The target is the ubiquinol-cytochrome c chaperone domain-containing protein from Rhodospirillales.

Target sequence: MFSRLFKRTSHERTVAGLYGRIVAQARETGFFAVANVPDTVEGRFELVALHAWLVMRRLRDQGPEAAAFNQALFDFMFADMDLNLRELGVSDMKVGEKVKDLASHFYGRINAYEGAMKPDAAPDALAQALDRNLYGSTLPDPADVATMEAYVRAQAAALDSFPPARLLAERWPSPRLQARHTRNSQE

Starting minibinder sequence: MSEEEIERLVEEEAEKQSARTAEKMIERFKRKGSKEPTEEQLKEILDRLYLIKALAWFWVLEKLR

The two are predicted to dock like this:
């Protein structure tokens, strides 16, 4: 009985650990300080969605166990939001509506990035998705969008080389954000 | 804090953020050559304002912790 109970919570702890690593990376200050993503609740939501998509993308098509973890990760995110709203005192009916609305927005972000990375997507599709999602409510320098596109492509490549089973237990390599500040010396 | 007090704070935050966001999105569309927002651009604004409203509950939650 004890080991059976521990086994069930082990799956939940694995998903929680994965989510925690996604959020921790999405909150790194470089996105706000170097790439000028808005440091707001909205900007933080967009960065979590972007990083969750990168992980889910890596686990897609890696077999039924990986697909189950992608579903469990999605479910965990919105169960956590549901719990936080209930602790705030939001009624059962209002909580469901709010969580459904956020899930719809989150799914829209994942679909936009997934579409932008298809082989038949336009060459600038990822840049357009990042511009709309991360910077849609601001006036970014085009260099900011380019910085994030380079980061996303580098992160996707690093994840592609990282064993999927290790994603569930370990931090994956994350590229550093690089602004073009050192190139000013060339002129 | 009562549910009514929390809803008031959420509405105040949502109104504040919505006004800032709408102004910035309209300016962003003008810089991209739109004399006035298209129907598609208006839908983008409304979708973003709806997201802000949903997220304002979590913003208030962070303030109350």
């Amino acid at each position: 009985m004890f080991s059976r109970l521990f086994k069930r919570t082990s799956h939940e702890r694995t998903v929680a650990g994965l989510y925690g690593r996604i959020v921790a990376q999405a909150r790194e200050t470089g996105f706000f300080a170097v790439a000028n993503v808005p440091d707001t609740v909205e900007g933080r939501f967009e960065l979590v969605a972007l990083h969750a998509w990168l992980v889910m993308r890596r686990l897609r098509d890696q077999g039924p166990e990986a697909a189950a973890f992608n579903q469990a990760l999605f479910d965990f995110m919105f169960a956590d939001m549901d719990l936080n709203l209930r602790e705030l005192g939001v009624s059962d009916m209002k909580v469901g509506e709010k969580v459904k609305d956020l899930a719809s927005h989150f799914y829209g972000r994942i679909n936009a990035y997934e579409g932008a990375m298809k082989p038949d997507a336009a060459p600038d599709a990822l840049a357009q998705a990042l511009d709309r999602n991360l910077y849609g409510s601001t006036l970014p320098d085009p260099a900011d969008v380019a910085t994030m596109e380079a980061y996303v492509r580098a992160q996707a490549a690093a994840l592609d080389s990282f064993p999927p089973a290790r994603l569930l237990a370990e931090r994956w390599p994350s590229p550093r954000l690089q602004a073009r500040h050192t190139r000013n010396s060339q002129e | 804090m009562s549910e009514e007090e929390i809803e008031r704070l959420v509405e105040e935050e949502a109104e504040k953020q919505s006004a800032r966001t709408a102004e910035k999105m309209i300016e962003r569309f003008k810089r991209k050559g739109s004399k006035e927002p298209t129907e598609e651009q208006l839908k983008e604004i409304l979708d973003r304002l709806y997201l802000i409203k949903a997220l304002a509950w979590f913003w208030v939650l962070e303030k109350l912790r």

All structures and binding outcomes described here are computational predictions, not experimental measurements.

## Variant 1

Binder leucine 61, which lies against target Leu88, is mutated to serine. Binding is expected to stay about level with the starting design, which remains the reference (the best design so far). Ser61 still contacts Leu88, suggesting that a large hydrophobic side chain is dispensable here.

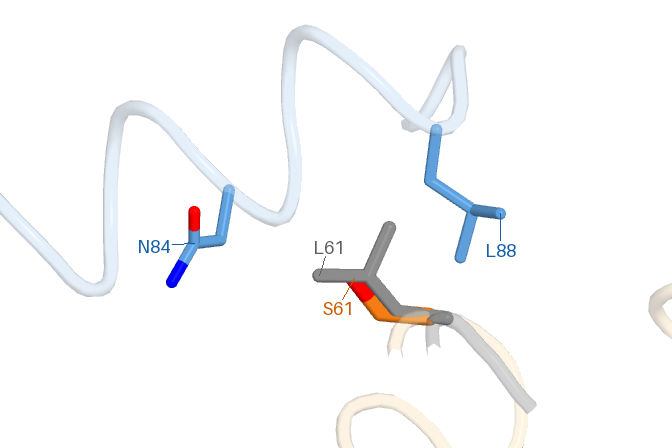
Leucine 61 (gray) to serine (orange), with target Asn84 and Leu88 (blue). Here and below, any dashes link polar atoms that lie close in one sampled model; some don't hold up in repeat predictions, and the text doesn't count them.

## Variant 2

Binder methionine 25, which only grazes target Gly136 and Ser137, is mutated to asparagine. With this mutation, the binder is predicted to hold the target about as firmly, and the reference stands. Asn25 hydrogen-bonds to the Gly136 backbone, but binder Arg28 loses contact with target Leu139, possibly offsetting the new bond.

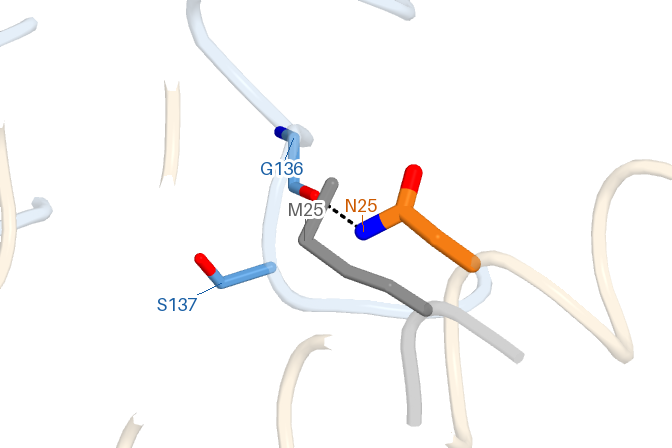
Methionine 25 to asparagine, with target Gly136 and Ser137.

## Variant 3

Two binder mutations are combined: lysine 24 to aspartate and leucine 64 to valine. Lys24 rests on target Ser137, while Leu64 brushes target Leu88. The pair is predicted to come out behind the reference and is dropped. Asp24 scarcely reaches target Ser137 and Leu139, and Val64 has no persistent contact, so either shortening could be responsible.

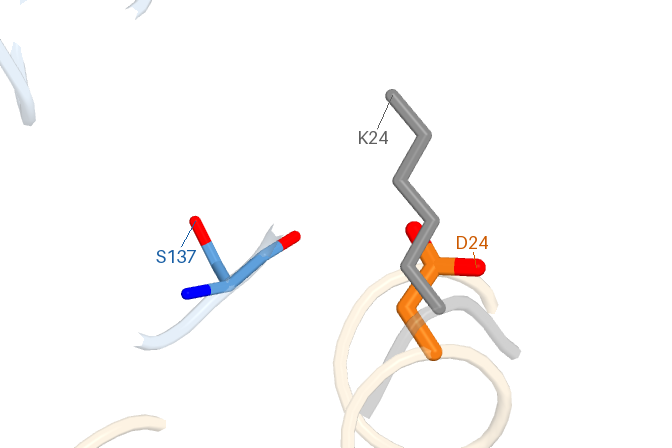
Lysine 24 to aspartate, with target Ser137.

## Variant 4

Binder isoleucine 52, in marginal contact with target Glu42, is mutated to valine. The computed binding outlook is positive, and this variant becomes the reference. Val52 touches Glu42 just as lightly, so the contacts do not explain the gain.

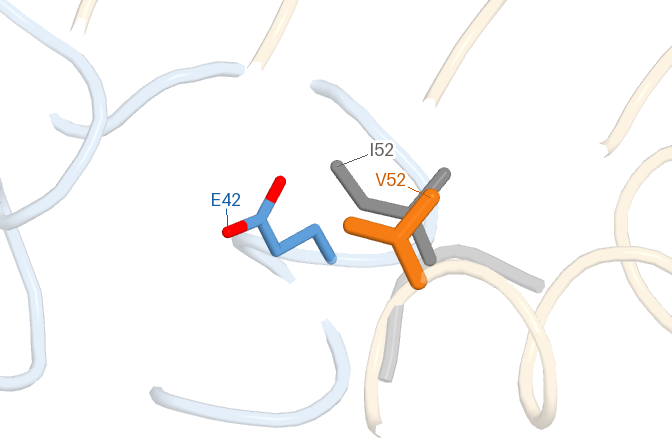
Isoleucine 52 to valine, with target Glu42.

## Variant 5

Binder glutamate 44 is mutated to arginine, and leucine 61 to glutamine. Glu44 contacts target Arg132, and Leu61 contacts target Asn84 and Leu88. The pair amounts to a predicted loss for binding and is not kept. Gln61 retains only Leu88, while Arg44 puts a positive charge beside Arg132. Repulsion is a plausible cause, although binder Asp47 gains a salt bridge to Arg132 and neither mutation is examined alone.

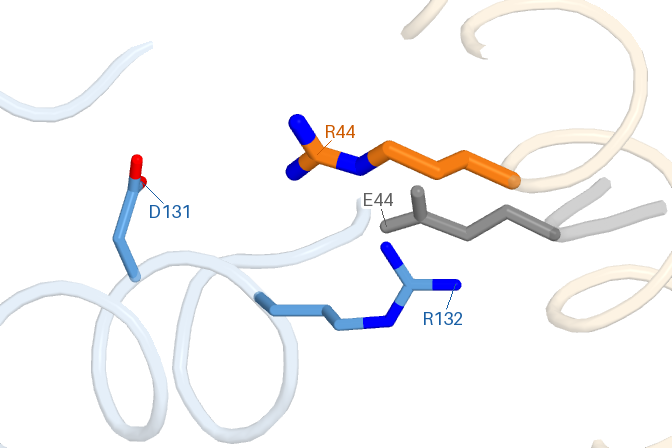
Glutamate 44 to arginine, with target Asp131 and Arg132.

## Variant 6

Binder isoleucine 6 is mutated to tyrosine, and leucine 51 to valine. Ile6 touches target Leu88, and Leu51 sits against target Phe45 and His105. In silico, the pair should lower affinity sharply, and it is discarded. Tyr6 reaches target Val90 as well as Leu88, whereas Val51 keeps His105 but loses Phe45. Valine may be too short to reach that aromatic ring, though the bulkier Tyr6 could also contribute.

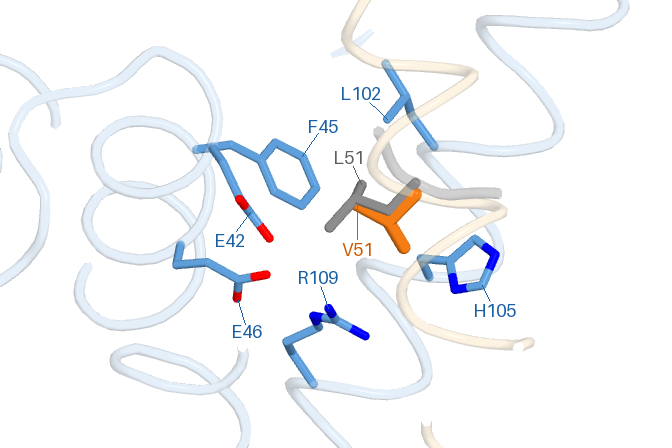
Leucine 51 to valine, with target residues including Phe45 and His105.

## Variant 7

Binder tryptophan 57, which covers target Leu85, Val90, Lys94 and Lys98, is mutated to glutamine. Binding is expected to fall far below that of the reference, which is retained. Gln57 hydrogen-bonds to Lys98 and still meets Leu85 and Val90, but loses Lys94. A polar amide is probably a poor match for this largely hydrophobic patch.

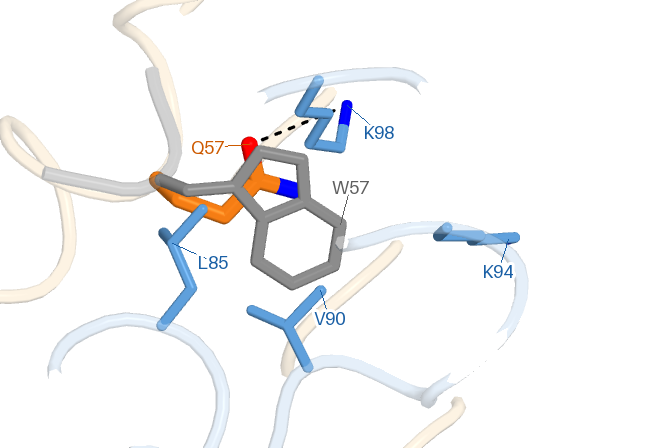
Tryptophan 57 to glutamine, with target Leu85, Val90, Lys94 and Lys98.

## Variant 8

Binder valine 52, which skims target Glu42, is mutated to lysine. The modelled binder holds the target less firmly, so valine stays. Lys52 lies along Glu42 and forms a salt bridge with it, which does not explain the loss. One possibility is that shielding the new charge from water costs more than the pairing returns.

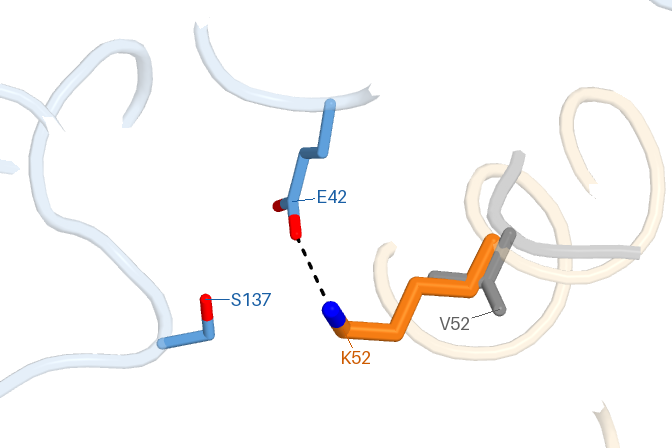
Valine 52 to lysine, with target Glu42 and Ser137.

## Variant 9

Binder arginine 48 is mutated to lysine. Arg48 forms salt bridges with target Glu42 and Glu46 and hydrogen-bonds to the backbone of target Asn133, close to target Arg109. The variant is predicted to trail the reference and is set aside. Lys48 preserves these interactions, so the contacts offer no clear reason. Arginine's broad guanidinium group may engage several partners with better geometry.

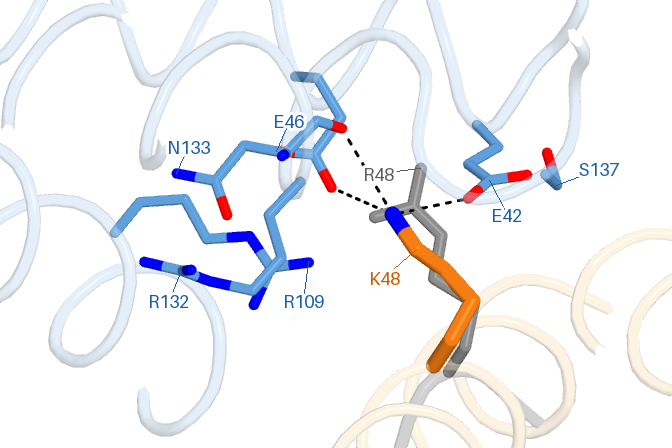
Arginine 48 to lysine, with target residues including Glu42, Glu46, Arg109 and Asn133.

## Variant 10

Binder tryptophan 57, lying across target Leu85, Val90, Lys94 and Lys98, is mutated to proline. The computed binding outlook is strongly positive, making this the new reference. Pro57 keeps Leu85 and Lys98, while binder Ile6 gains target Gly89 and Val90, and binder Trp59 gains target Glu42. Proline usually disrupts helices, but here its compact nonpolar ring may let both binder helices settle against the target without introducing glutamine's polar amide.

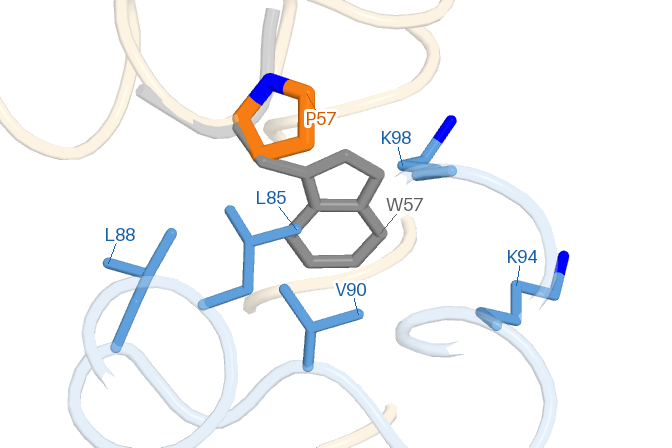
Tryptophan 57 to proline, with target Leu85, Leu88, Val90, Lys94 and Lys98.

## Variant 11

Binder glutamate 3 and tyrosine 50 are both mutated to arginine. Glu3 rests on target Ser91, and Tyr50 grazes target His105. The pair appears roughly neutral for predicted binding and is not adopted. Each arginine keeps its predecessor's contact without forming a salt bridge, suggesting that the new charges find no partner.

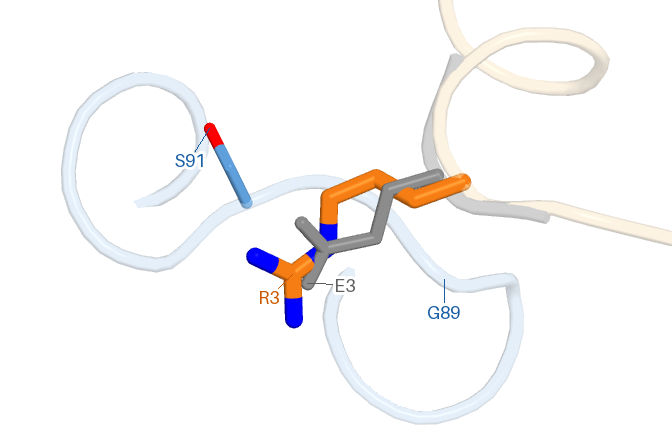
Glutamate 3 to arginine, with target Gly89 and Ser91.

## Variant 12

Binder arginine 28 is mutated to lysine, and tryptophan 59 to tyrosine. On the target, Arg28 pairs with Asp131, hydrogen-bonds to the Tyr135 and Thr138 backbones and touches Gly136 and Leu139, while Trp59 rests on Val41 and Glu42. In silico, the pair should raise affinity, and both mutations enter the reference.

Lys28 keeps the salt bridge and backbone bonds, and adds bonds to the Asp131 and Gly136 backbones. Tyr59 stays on Val41 and hydrogen-bonds to the Glu42 backbone. Either the lysine's fit among backbone carbonyls or the tyrosine's hydroxyl could help, and this variant does not separate them.

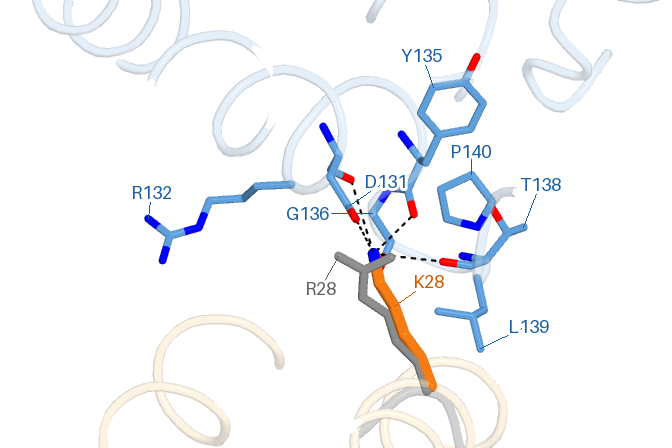
Arginine 28 to lysine, with target residues including Asp131, Tyr135, Gly136 and Thr138.

## Variant 13

Binder lysine 32, which forms a salt bridge with target Asp131 and touches target Leu139, is mutated to tyrosine. Binding is expected to remain about level, leaving the reference unchanged. Tyr32 lies against both residues and hydrogen-bonds to Asp131, which may compensate for the lost charge pair.

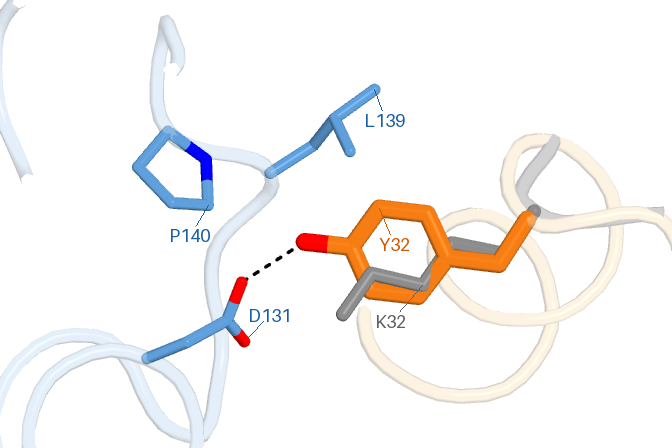
Lysine 32 to tyrosine, with target Asp131, Leu139 and Pro140.

## Variant 14

Binder tyrosine 50, in faint contact with target His105, is mutated to serine. The binder is predicted to hold the target about as firmly, and tyrosine is retained. Ser50 hydrogen-bonds to His105, and binder Asp47 pairs with target Arg109. These gains may be cancelled by polar contacts lost at binder Lys28, Glu44 and Tyr59.

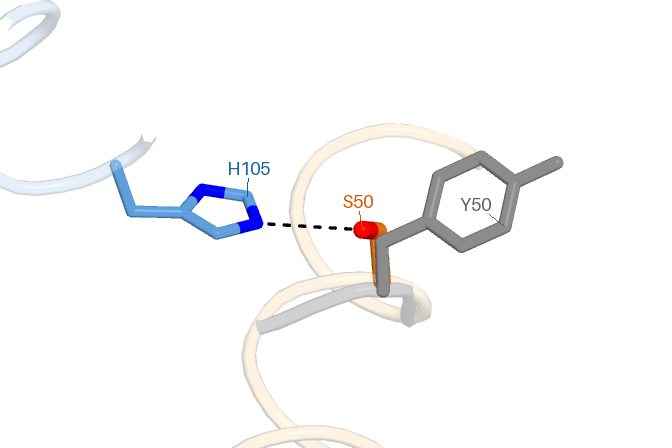
Tyrosine 50 to serine, with target His105.

## Variant 15

Binder aspartate 47, which hardly reaches target His105, is mutated to glutamate. The variant is predicted to come out roughly level with the reference and is not carried forward. The longer Glu47 forms a salt bridge with target Arg132, perhaps adding little because binder Glu44 already pairs with that residue.

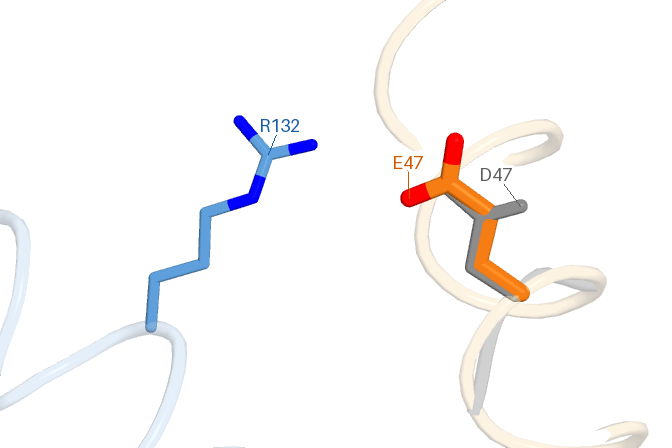
Aspartate 47 to glutamate, with target Arg132.

## Variant 16

Binder tyrosine 59, which touches target Val41 and hydrogen-bonds to the backbone of target Glu42, is mutated back to tryptophan. The computed binding outlook is negative, so tyrosine stays. Trp59 contacts both residues but lacks the hydrogen bond. This reversal isolates a benefit of tyrosine when Lys28 is present, plausibly from its hydroxyl or its smaller ring.

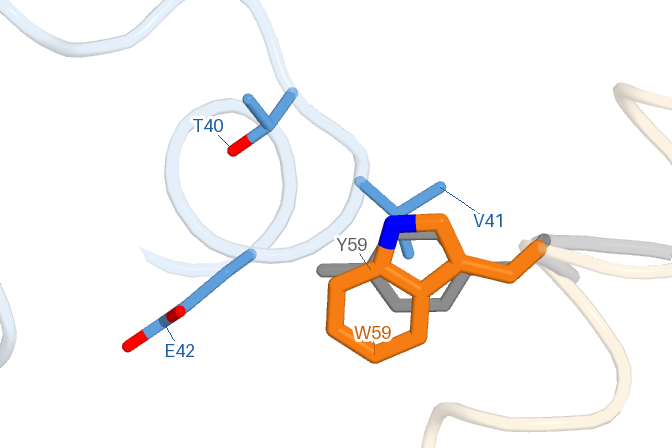
Tyrosine 59 to tryptophan, with target Thr40, Val41 and Glu42.

## Variant 17

Binder arginine 48 is mutated to glutamine. Arg48 bridges target Glu42 and Glu46 and hydrogen-bonds to the backbones of target Arg132 and Asn133. The mutation represents a predicted loss for binding and is rejected. Gln48 makes only a hydrogen bond to Glu42, and binder Lys28, Leu51 and Tyr59 also lose hydrogen bonds. As with lysine, the likely shortfall is arginine's reach and shape, here accompanied by loss of charge.

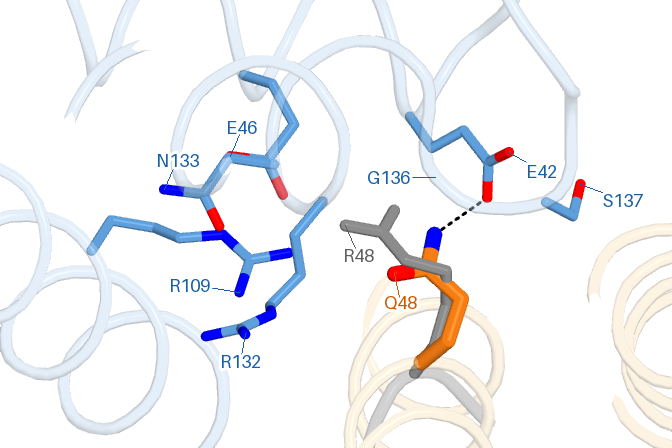
Arginine 48 to glutamine, with target residues including Glu42, Glu46, Arg132 and Asn133.

## Final design

The best design is variant 12, which has a confidently modelled interface and is predicted to bind far better than the start. It carries isoleucine 52 to valine, tryptophan 57 to proline, arginine 28 to lysine and tryptophan 59 to tyrosine.

Final sequence: MSEEEIERLVEEEAEKQSARTAEKMIEKFKRKGSKEPTEEQLKEILDRLYLVKALAPFYVLEKLR

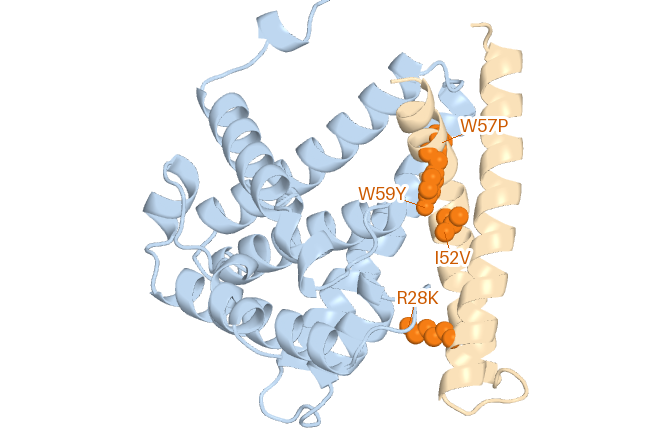
The final complex, with the target pale blue, the binder pale orange and side chains that differ from the start as orange spheres.

## What the predictions favor

The predictions favor a largely nonpolar face on the binder's second helix, where Leu51, Ala54, Leu55 and Phe58 cover target Val41, Phe45, Met81, Leu85 and Leu102, although the last three binder positions are never varied. Nearby, binder position 57 strongly prefers proline to tryptophan, position 59 prefers tyrosine to tryptophan, and position 52 prefers valine to isoleucine or lysine.

Charged residues flank this face. Binder position 48 does best with arginine, spanning target Glu42, Glu46 and the backbone around Asn133. Binder Lys28 engages target Asp131 and the following loop, though its own contribution is not isolated. Binder Glu7, Glu44 and Glu62 complement target Lys94, Arg132 and Arg44, respectively.

The predictions argue against glutamine at binder position 57 and lysine or glutamine at 48. Less certainly, because they appear only in pairs, they disfavor binder Val51 with Tyr6, Arg44 with Gln61, and Asp24 with Val64. An added hydrogen bond or salt bridge is not sufficient in itself: those at binder positions 25, 47 and 50 leave predicted binding about level, and the one at 52 accompanies a loss.